# Reshaping a nanobody against bacterial IF-1

Our target is bacterial translation initiation factor IF-1: MCWSDLGAPLLLRTRRHPPTLRPVSKDDHIEFDGVVIEVLTGGMFRVKIDDDHSVIAHLAGKMRKFRIKVVLGDRVKVAVSPYDPNRGRIIYRVR

Our starting nanobody, numbered sequentially like the target, is: QVQLVETGGGLVQAGGSLRLSCAASGRTISTYWMAWFRQAPGTEREFVALITVRGRAHYADSVKGRFVISRDNDKNMAYLQMNSLKSEDTAIYYCGAAPVGKYPPPGEDSGEAYWGQGTQVTVSS

Computed backbone of the complex, before any changes:
């Protein structure tokens, strides 16, 4: 079995693993509510999901397209792949 | 290093139930998401269920209300209770573990996800 490398910066790469790992649909992401606890460089944010879990997230393209801003302390919804619990996309700001 | 071994697969009649087990060794799973994925012949691997460190469960739409994921950190086990099985559930089921960070570093991966070898579930009509 072969893998397709997902999320490579510039190129799609084949990984050598028995099963295929890739996002296929919205069913391959999990939405969490969280709070922005840190604003990072490069348009990234740290979002606290719970006491033992935070994610490094960027704004989803829709939010950037509509120029929605996110600041420290905002409550947000983050999409997280089941394959990487520590990274995500902020998909909207709650209120 | 985490090693994962799935057991509990087998042949079952439609409408029946099976319980899959995932035994982890090498490290405690207490700081890991535990997940189940499945792959039928000629299809792509699909997400089935995930349970967070704190015990919150998430399911694919195709299995909601029929499957229940659980974990027992003291035994270093994860489980998938599969009820009301359908022929469409026939697949190899894989257990996965991914490490969760309280404050993951911004420029570094969270760590490598681990996978088991899979266990066959066959649902006959």

Nothing here comes from a binding experiment; every structure and outcome is a prediction.

## Round 1: R54->L and Y103->F

We begin with two changes to the binder. R54, in CDR2, forms salt bridges with the target's D50, D51 and D52, while Y103, in CDR3, rests against its R46. The double variant is predicted to engage the target far less strongly than the parent sequence does. No reliable pose emerges. Removing a positive charge beside three aspartates is a plausible cause, but we cannot separate the two changes.

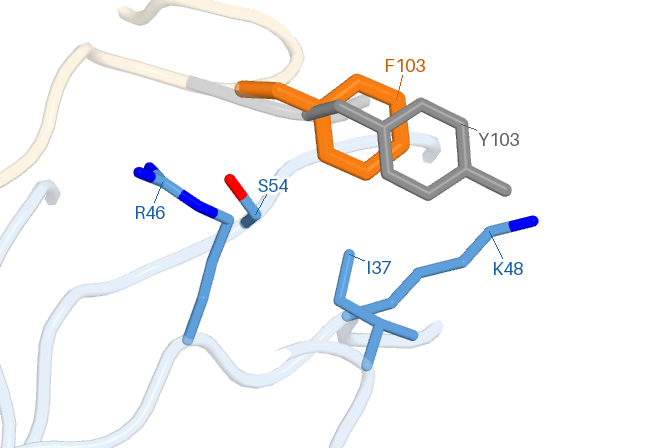
Y103->F near target I37, R46, K48 and S54, with the old side chain gray, the new one orange and target residues blue. Only one of the repeated predictions is pictured each time, with dashes for its possible hydrogen bonds; the discussion ignores those that don't recur across predictions.

## Round 2: A98->W

Still on the starting sequence, take A98 in CDR3, which touches target P85. Our model suggests that A98->W hinders recognition. The tryptophan packs on target Y83 and P85 and hydrogen-bonds to the Y83 backbone, but a backbone bond between binder K102 and target S54 disappears. In this setting, fitting the large ring may cost more than it returns.

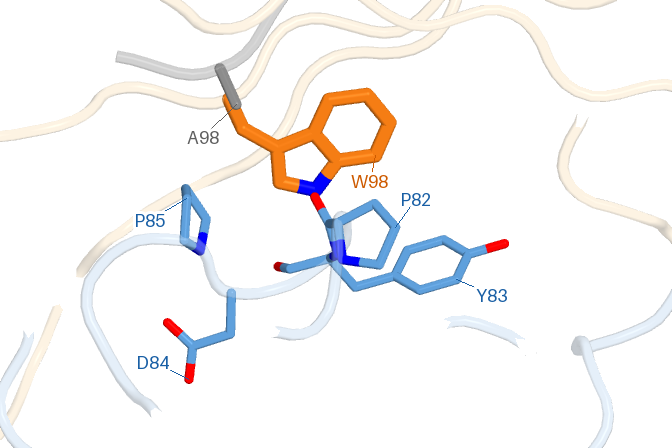
A98->W beside target P82, Y83, D84 and P85.

## Round 3: L50->D

L50, in CDR2, lies against target I30 and P82. If L50->D is made, binding is likely to be much poorer. The model cannot settle on a pose, presumably because a charged group is costly to bury against two nonpolar side chains.

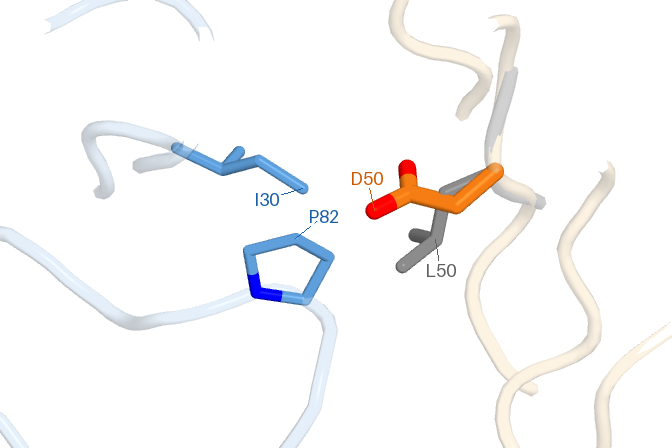
L50->D overlaid on the earlier pose, with target I30 and P82.

## Round 4: A98->D

Back to A98 and its contact with target P85. The A98->D variant is predicted to be a worse binder than the parent sequence. Aspartate only grazes target P85 and N86, the pose moves, and binder W33 trades target H53, V80 and P82 for I49. A carboxylate seems a poor partner for the proline ring.

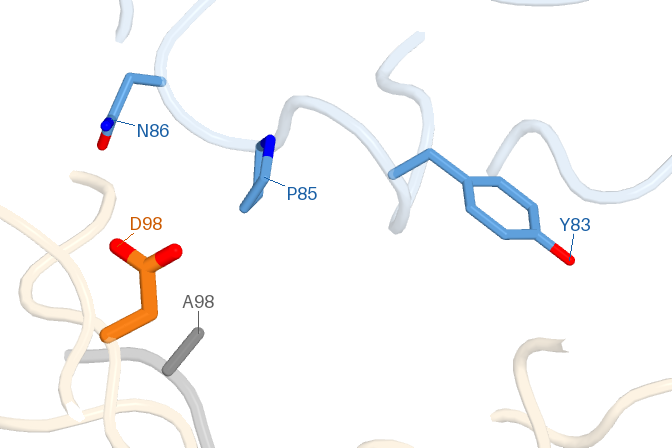
A98->D with target Y83, P85 and N86.

## Round 5: P104->L

P104, in CDR3, sits against target S54 and N86, and its backbone hydrogen-bonds to target R46. Modeling suggests that, upon P104->L, the binder loses affinity. Leucine keeps the R46 bond and the N86 contact, but the pose shifts and binder K102 loses its backbone pairing with target S54. Proline's rigidity may be what holds this loop in register.

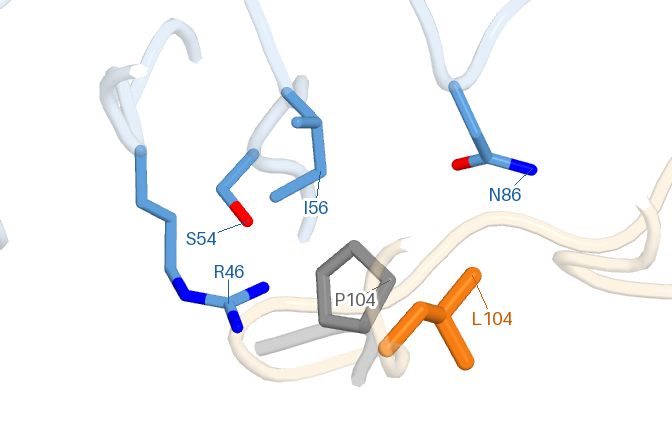
P104->L among target R46, S54, I56 and N86.

## Round 6: P104->K

Now we put a long, positive side chain in place of that proline, which touches target R46, S54 and N86. Should P104->K be adopted, the target is expected to be held far more weakly. Lysine finds no stable contact, and the binder shifts, again breaking that backbone pairing. Charge probably compounds the loss of the ring.

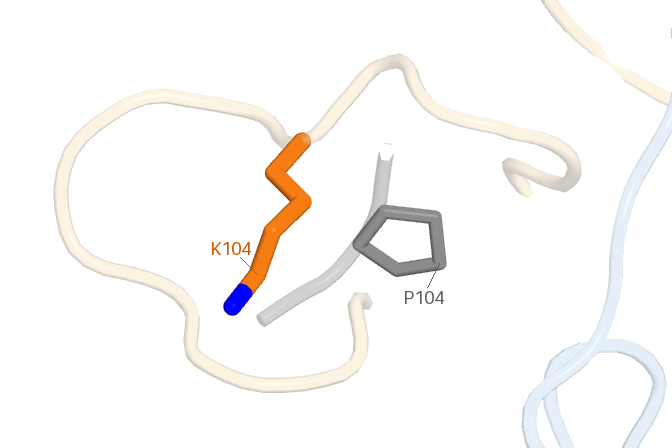
P104->K, with the old binder overlaid on the new pose and no target residue near enough to draw.

## Round 7: P104->D

What about a negative charge in the same spot, next to target R46? The P104->D variant is predicted to engage the target much less strongly than the parent sequence does. Aspartate merely brushes R46, the pose moves, and the same backbone pairing goes. Both charges fare worse than leucine, so the site appears to favor a nonpolar residue, especially proline.

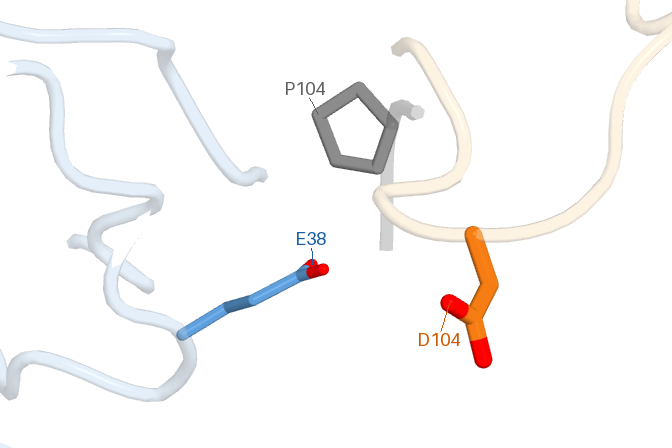
P104->D near target E38, with the old binder overlaid on the new pose.

## Round 8: V100->G

V100, in CDR3, packs against target H53 and P85. Our model suggests that V100->G impairs recognition. Glycine makes only glancing contact with target H53 and N86. We have probably removed useful packing and loosened the loop as well.

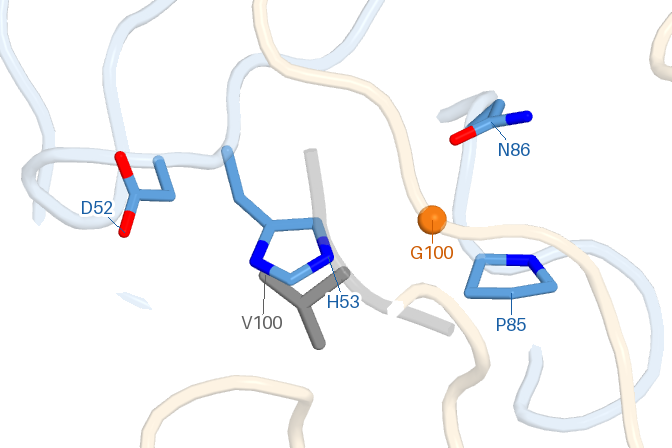
V100->G with target D52, H53, P85 and N86.

## Round 9: S110->P

Further along CDR3, S110 hydrogen-bonds to target D84 and N86. If S110->P is made, binding is likely to be comparable, so we keep the parent sequence. Proline gives up both bonds and just skims target D5. Those bonds may be worth little, as often happens when water can take their place.

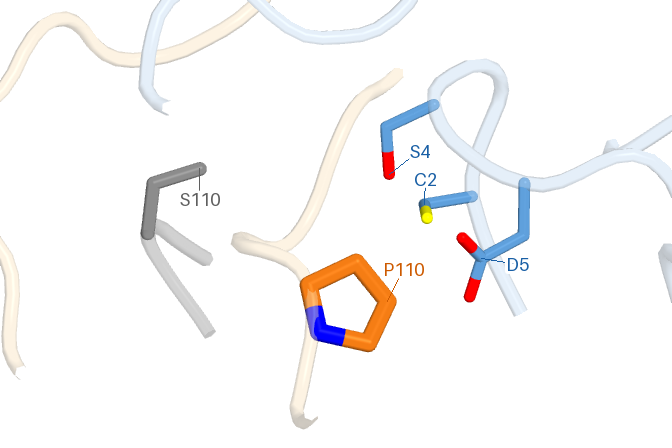
S110->P near target C2, S4 and D5, with the old binder overlaid on the new pose.

## Round 10: P105->V and A113->Y

Here are two CDR3 residues at the fringe of the interface: P105 grazes target I56, and A113 grazes target Y83. The double variant is predicted to be a better binder and becomes our parent sequence. V105 has no lasting contact, whereas Y113 packs on target P85 and hydrogen-bonds to the backbone of target P82. The pose shifts, with binder W33 leaving target P82 and reaching I49 and D51. Tyrosine looks the likelier contributor, although this round cannot isolate it.

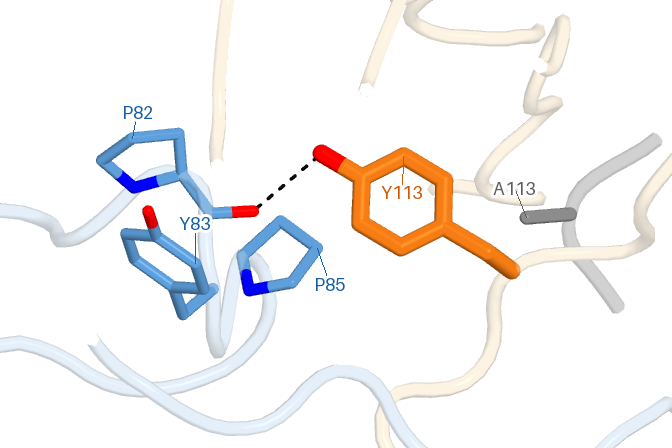
A113->Y beside target P82, Y83 and P85.

## Round 11: A98->W

We revisit A98, still touching target P85, now with V105 and Y113 in the binder. Modeling suggests that, upon A98->W, the binder gains affinity, and we carry the change forward. This time tryptophan packs on target P85 and N86 and hydrogen-bonds to N86. The pose adjusts, and binder R54 gains a salt bridge with target D51.

Notice that this very change was unfavorable in round 2. The intervening pair of changes apparently lets the ring sit differently, so a substitution's value depends on its surroundings.

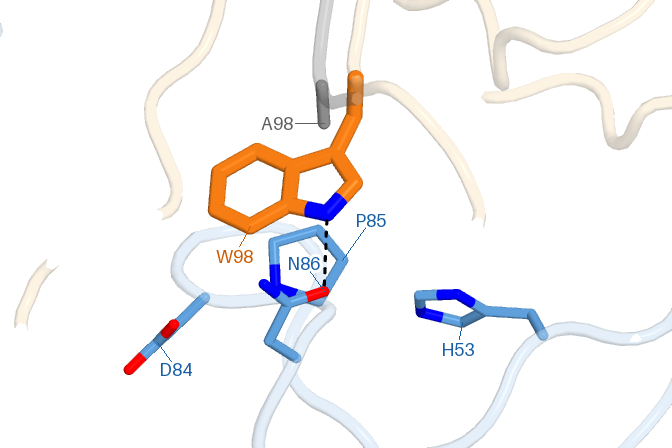
A98->W with target H53, D84, P85 and N86.

## Round 12: Y113->I

Binder Y113 packs on target P85 and bonds to the P82 backbone. Should Y113->I be adopted, we expect the target to be held far more weakly. Isoleucine scarcely reaches target Y83, the pose shifts, and binder W98 loses its hold on target N86. Tyrosine's reach and hydroxyl seem to matter, perhaps partly by supporting the tryptophan's placement.

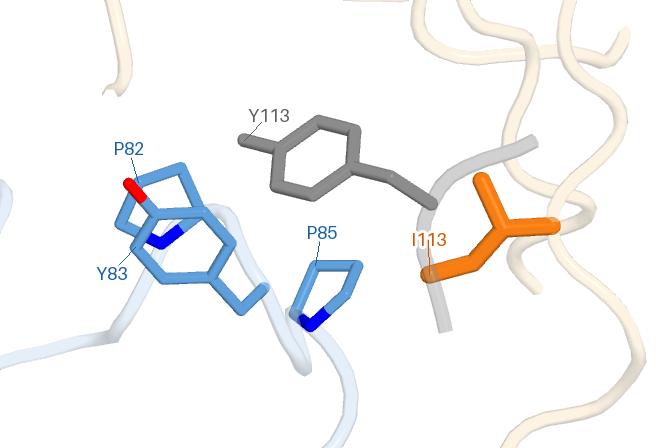
Y113->I near target P82, Y83 and P85.

## Round 13: G107->Q

G107, in CDR3, has no persistent contact with the target. The G107->Q variant is predicted to engage the target about as strongly as the parent sequence, which we retain. Glutamine finds no partner either, and probably points into solvent.

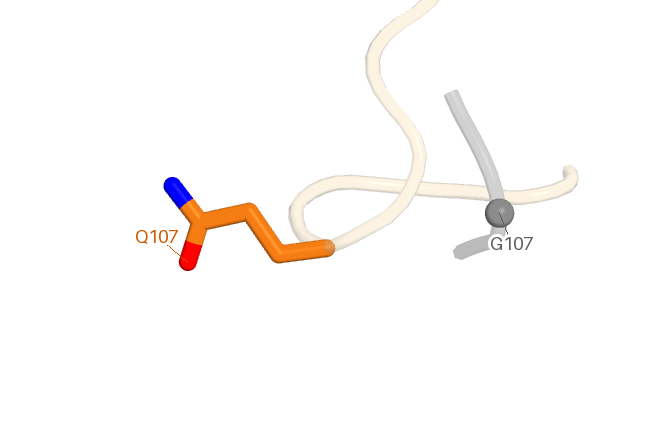
G107->Q, with the old binder overlaid on the new pose and no target residue within drawing range.

## Round 14: G101->T

G101, in CDR3, lightly touches target D52, H53 and S54. Our model suggests that G101->T enhances recognition, and it joins the parent sequence. The threonine's backbone hydrogen-bonds to all three, pairing with the main chain of D52 and S54. Binder P104 trades target N86 for packing on R46 and V55, and binder P106 reaches target M44. Because the new bonds use the backbone, threonine probably helps by favoring an extended shape that matches the target's strand.

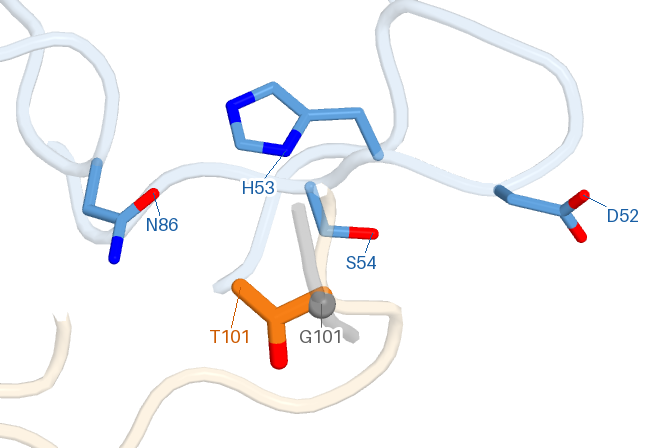
G101->T alongside target D52, H53, S54 and N86.

## Round 15: W33->M and S110->G

W33, in CDR1, packs against target F32, I49, H53 and P85, while binder S110 now only brushes target N86. If both W33->M and S110->G are made, binding is likely to be poorer, so neither is kept. Methionine retains H53 and P85 but misses F32 and I49, and glycine has no steady partner. Losing the broad ring is the likelier cause, though the changes are not tested apart.

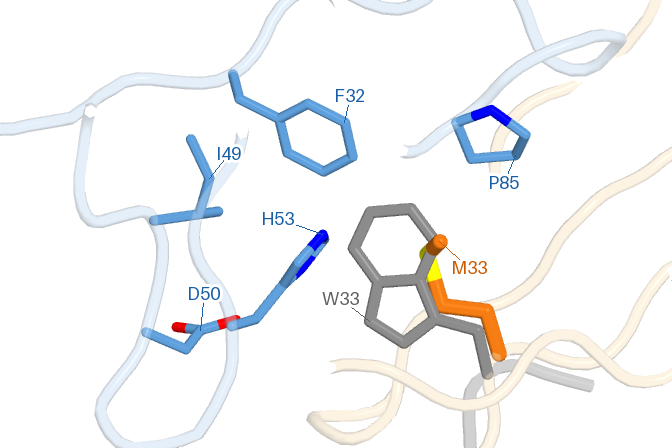
W33->M with target F32, I49, D50, H53 and P85.

## Round 16: G107->S

In the current parent sequence, G107 just reaches target R87. The G107->S variant is predicted to be about as good a binder, and we leave it aside. Its backbone hydrogen-bonds to R87, but binder P106 loses target L40, so gain and loss may cancel.

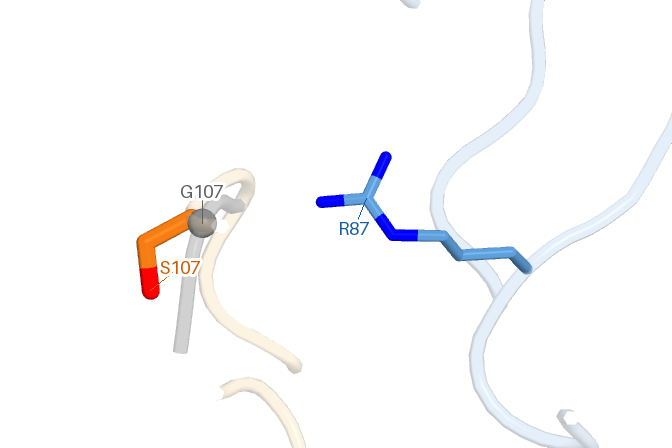
G107->S next to target R87.

## Round 17: Y103->T

Binder Y103 now makes only light contact with target I37 and R46. Modeling suggests that, upon Y103->T, the binder roughly retains its affinity, and the parent sequence stands. Threonine still skims R46, so the ring seems dispensable here. That hints that R54->L drove the loss in round 1, although the background has changed.

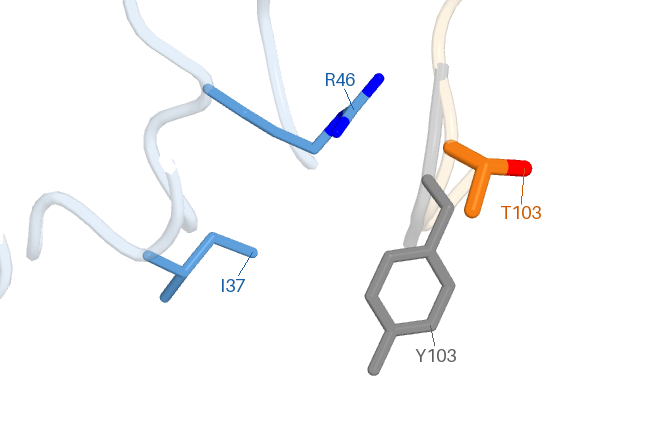
Y103->T near target I37 and R46.

## Round 18: E108->W and D109->N

In CDR3, E108 hydrogen-bonds through its backbone to target R87, and D109 has no steady contact. Should E108->W and D109->N be adopted, the target is expected to be held about equally tightly, so we keep neither. The new residues form no stable contacts, suggesting that this stretch contributes little.

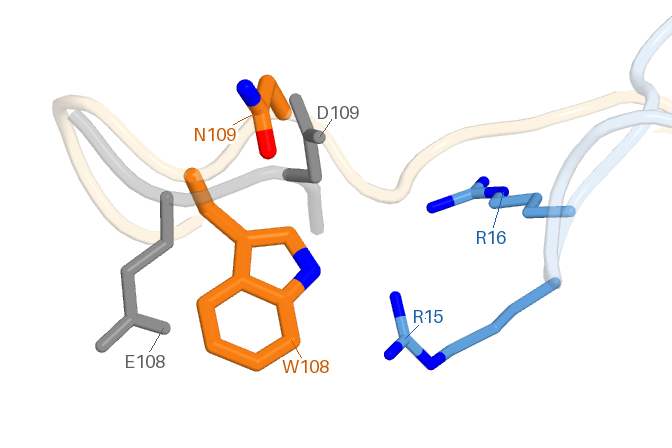
E108->W and D109->N with target R15 and R16.

## What IF-1 wants from a binder

Our best design comes from round 14 and carries A98->W, G101->T, P105->V and A113->Y. It is predicted to bind far better than the starting nanobody, with a confidently modeled interface.

Its sequence is: QVQLVETGGGLVQAGGSLRLSCAASGRTISTYWMAWFRQAPGTEREFVALITVRGRAHYADSVKGRFVISRDNDKNMAYLQMNSLKSEDTAIYYCGAWPVTKYPVPGEDSGEYYWGQGTQVTVSS

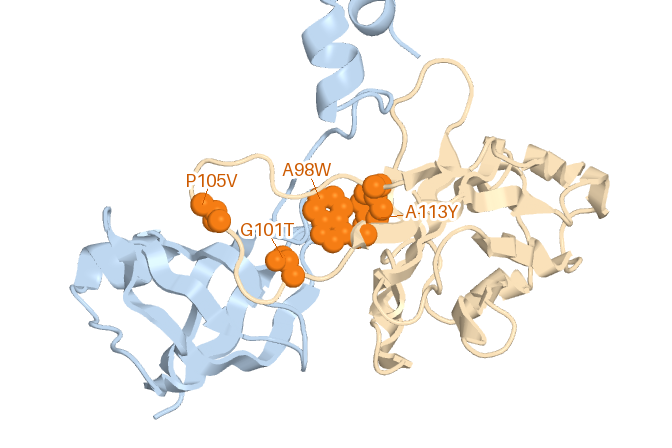
The final complex, with the target pale blue, the binder pale orange and side chains that differ from the start as orange spheres.

The predictions favor aromatic side chains around the target's P82 to N86 loop. Binder Y113 and W98 both pack on P85 and add a hydrogen bond, though tryptophan helps only after the round 10 changes. Binder W33 appears to link that loop to target F32, I49 and H53, while framework F37 and F47 cover target Y83.

Along target D52 to I56, the predictions favor a well-ordered CDR3: valine at binder position 100 for packing, threonine at 101 for backbone pairing, and proline at 104. Keeping binder R54 opposite the target's acidic D50 to D52 loop also seems prudent.

They argue against aspartate at binder positions 50 and 98, either charge at 104, glycine at 100 and isoleucine at 113. Positions 103 and 107 through 110 look more forgiving, with no predicted gain from the changes tried there.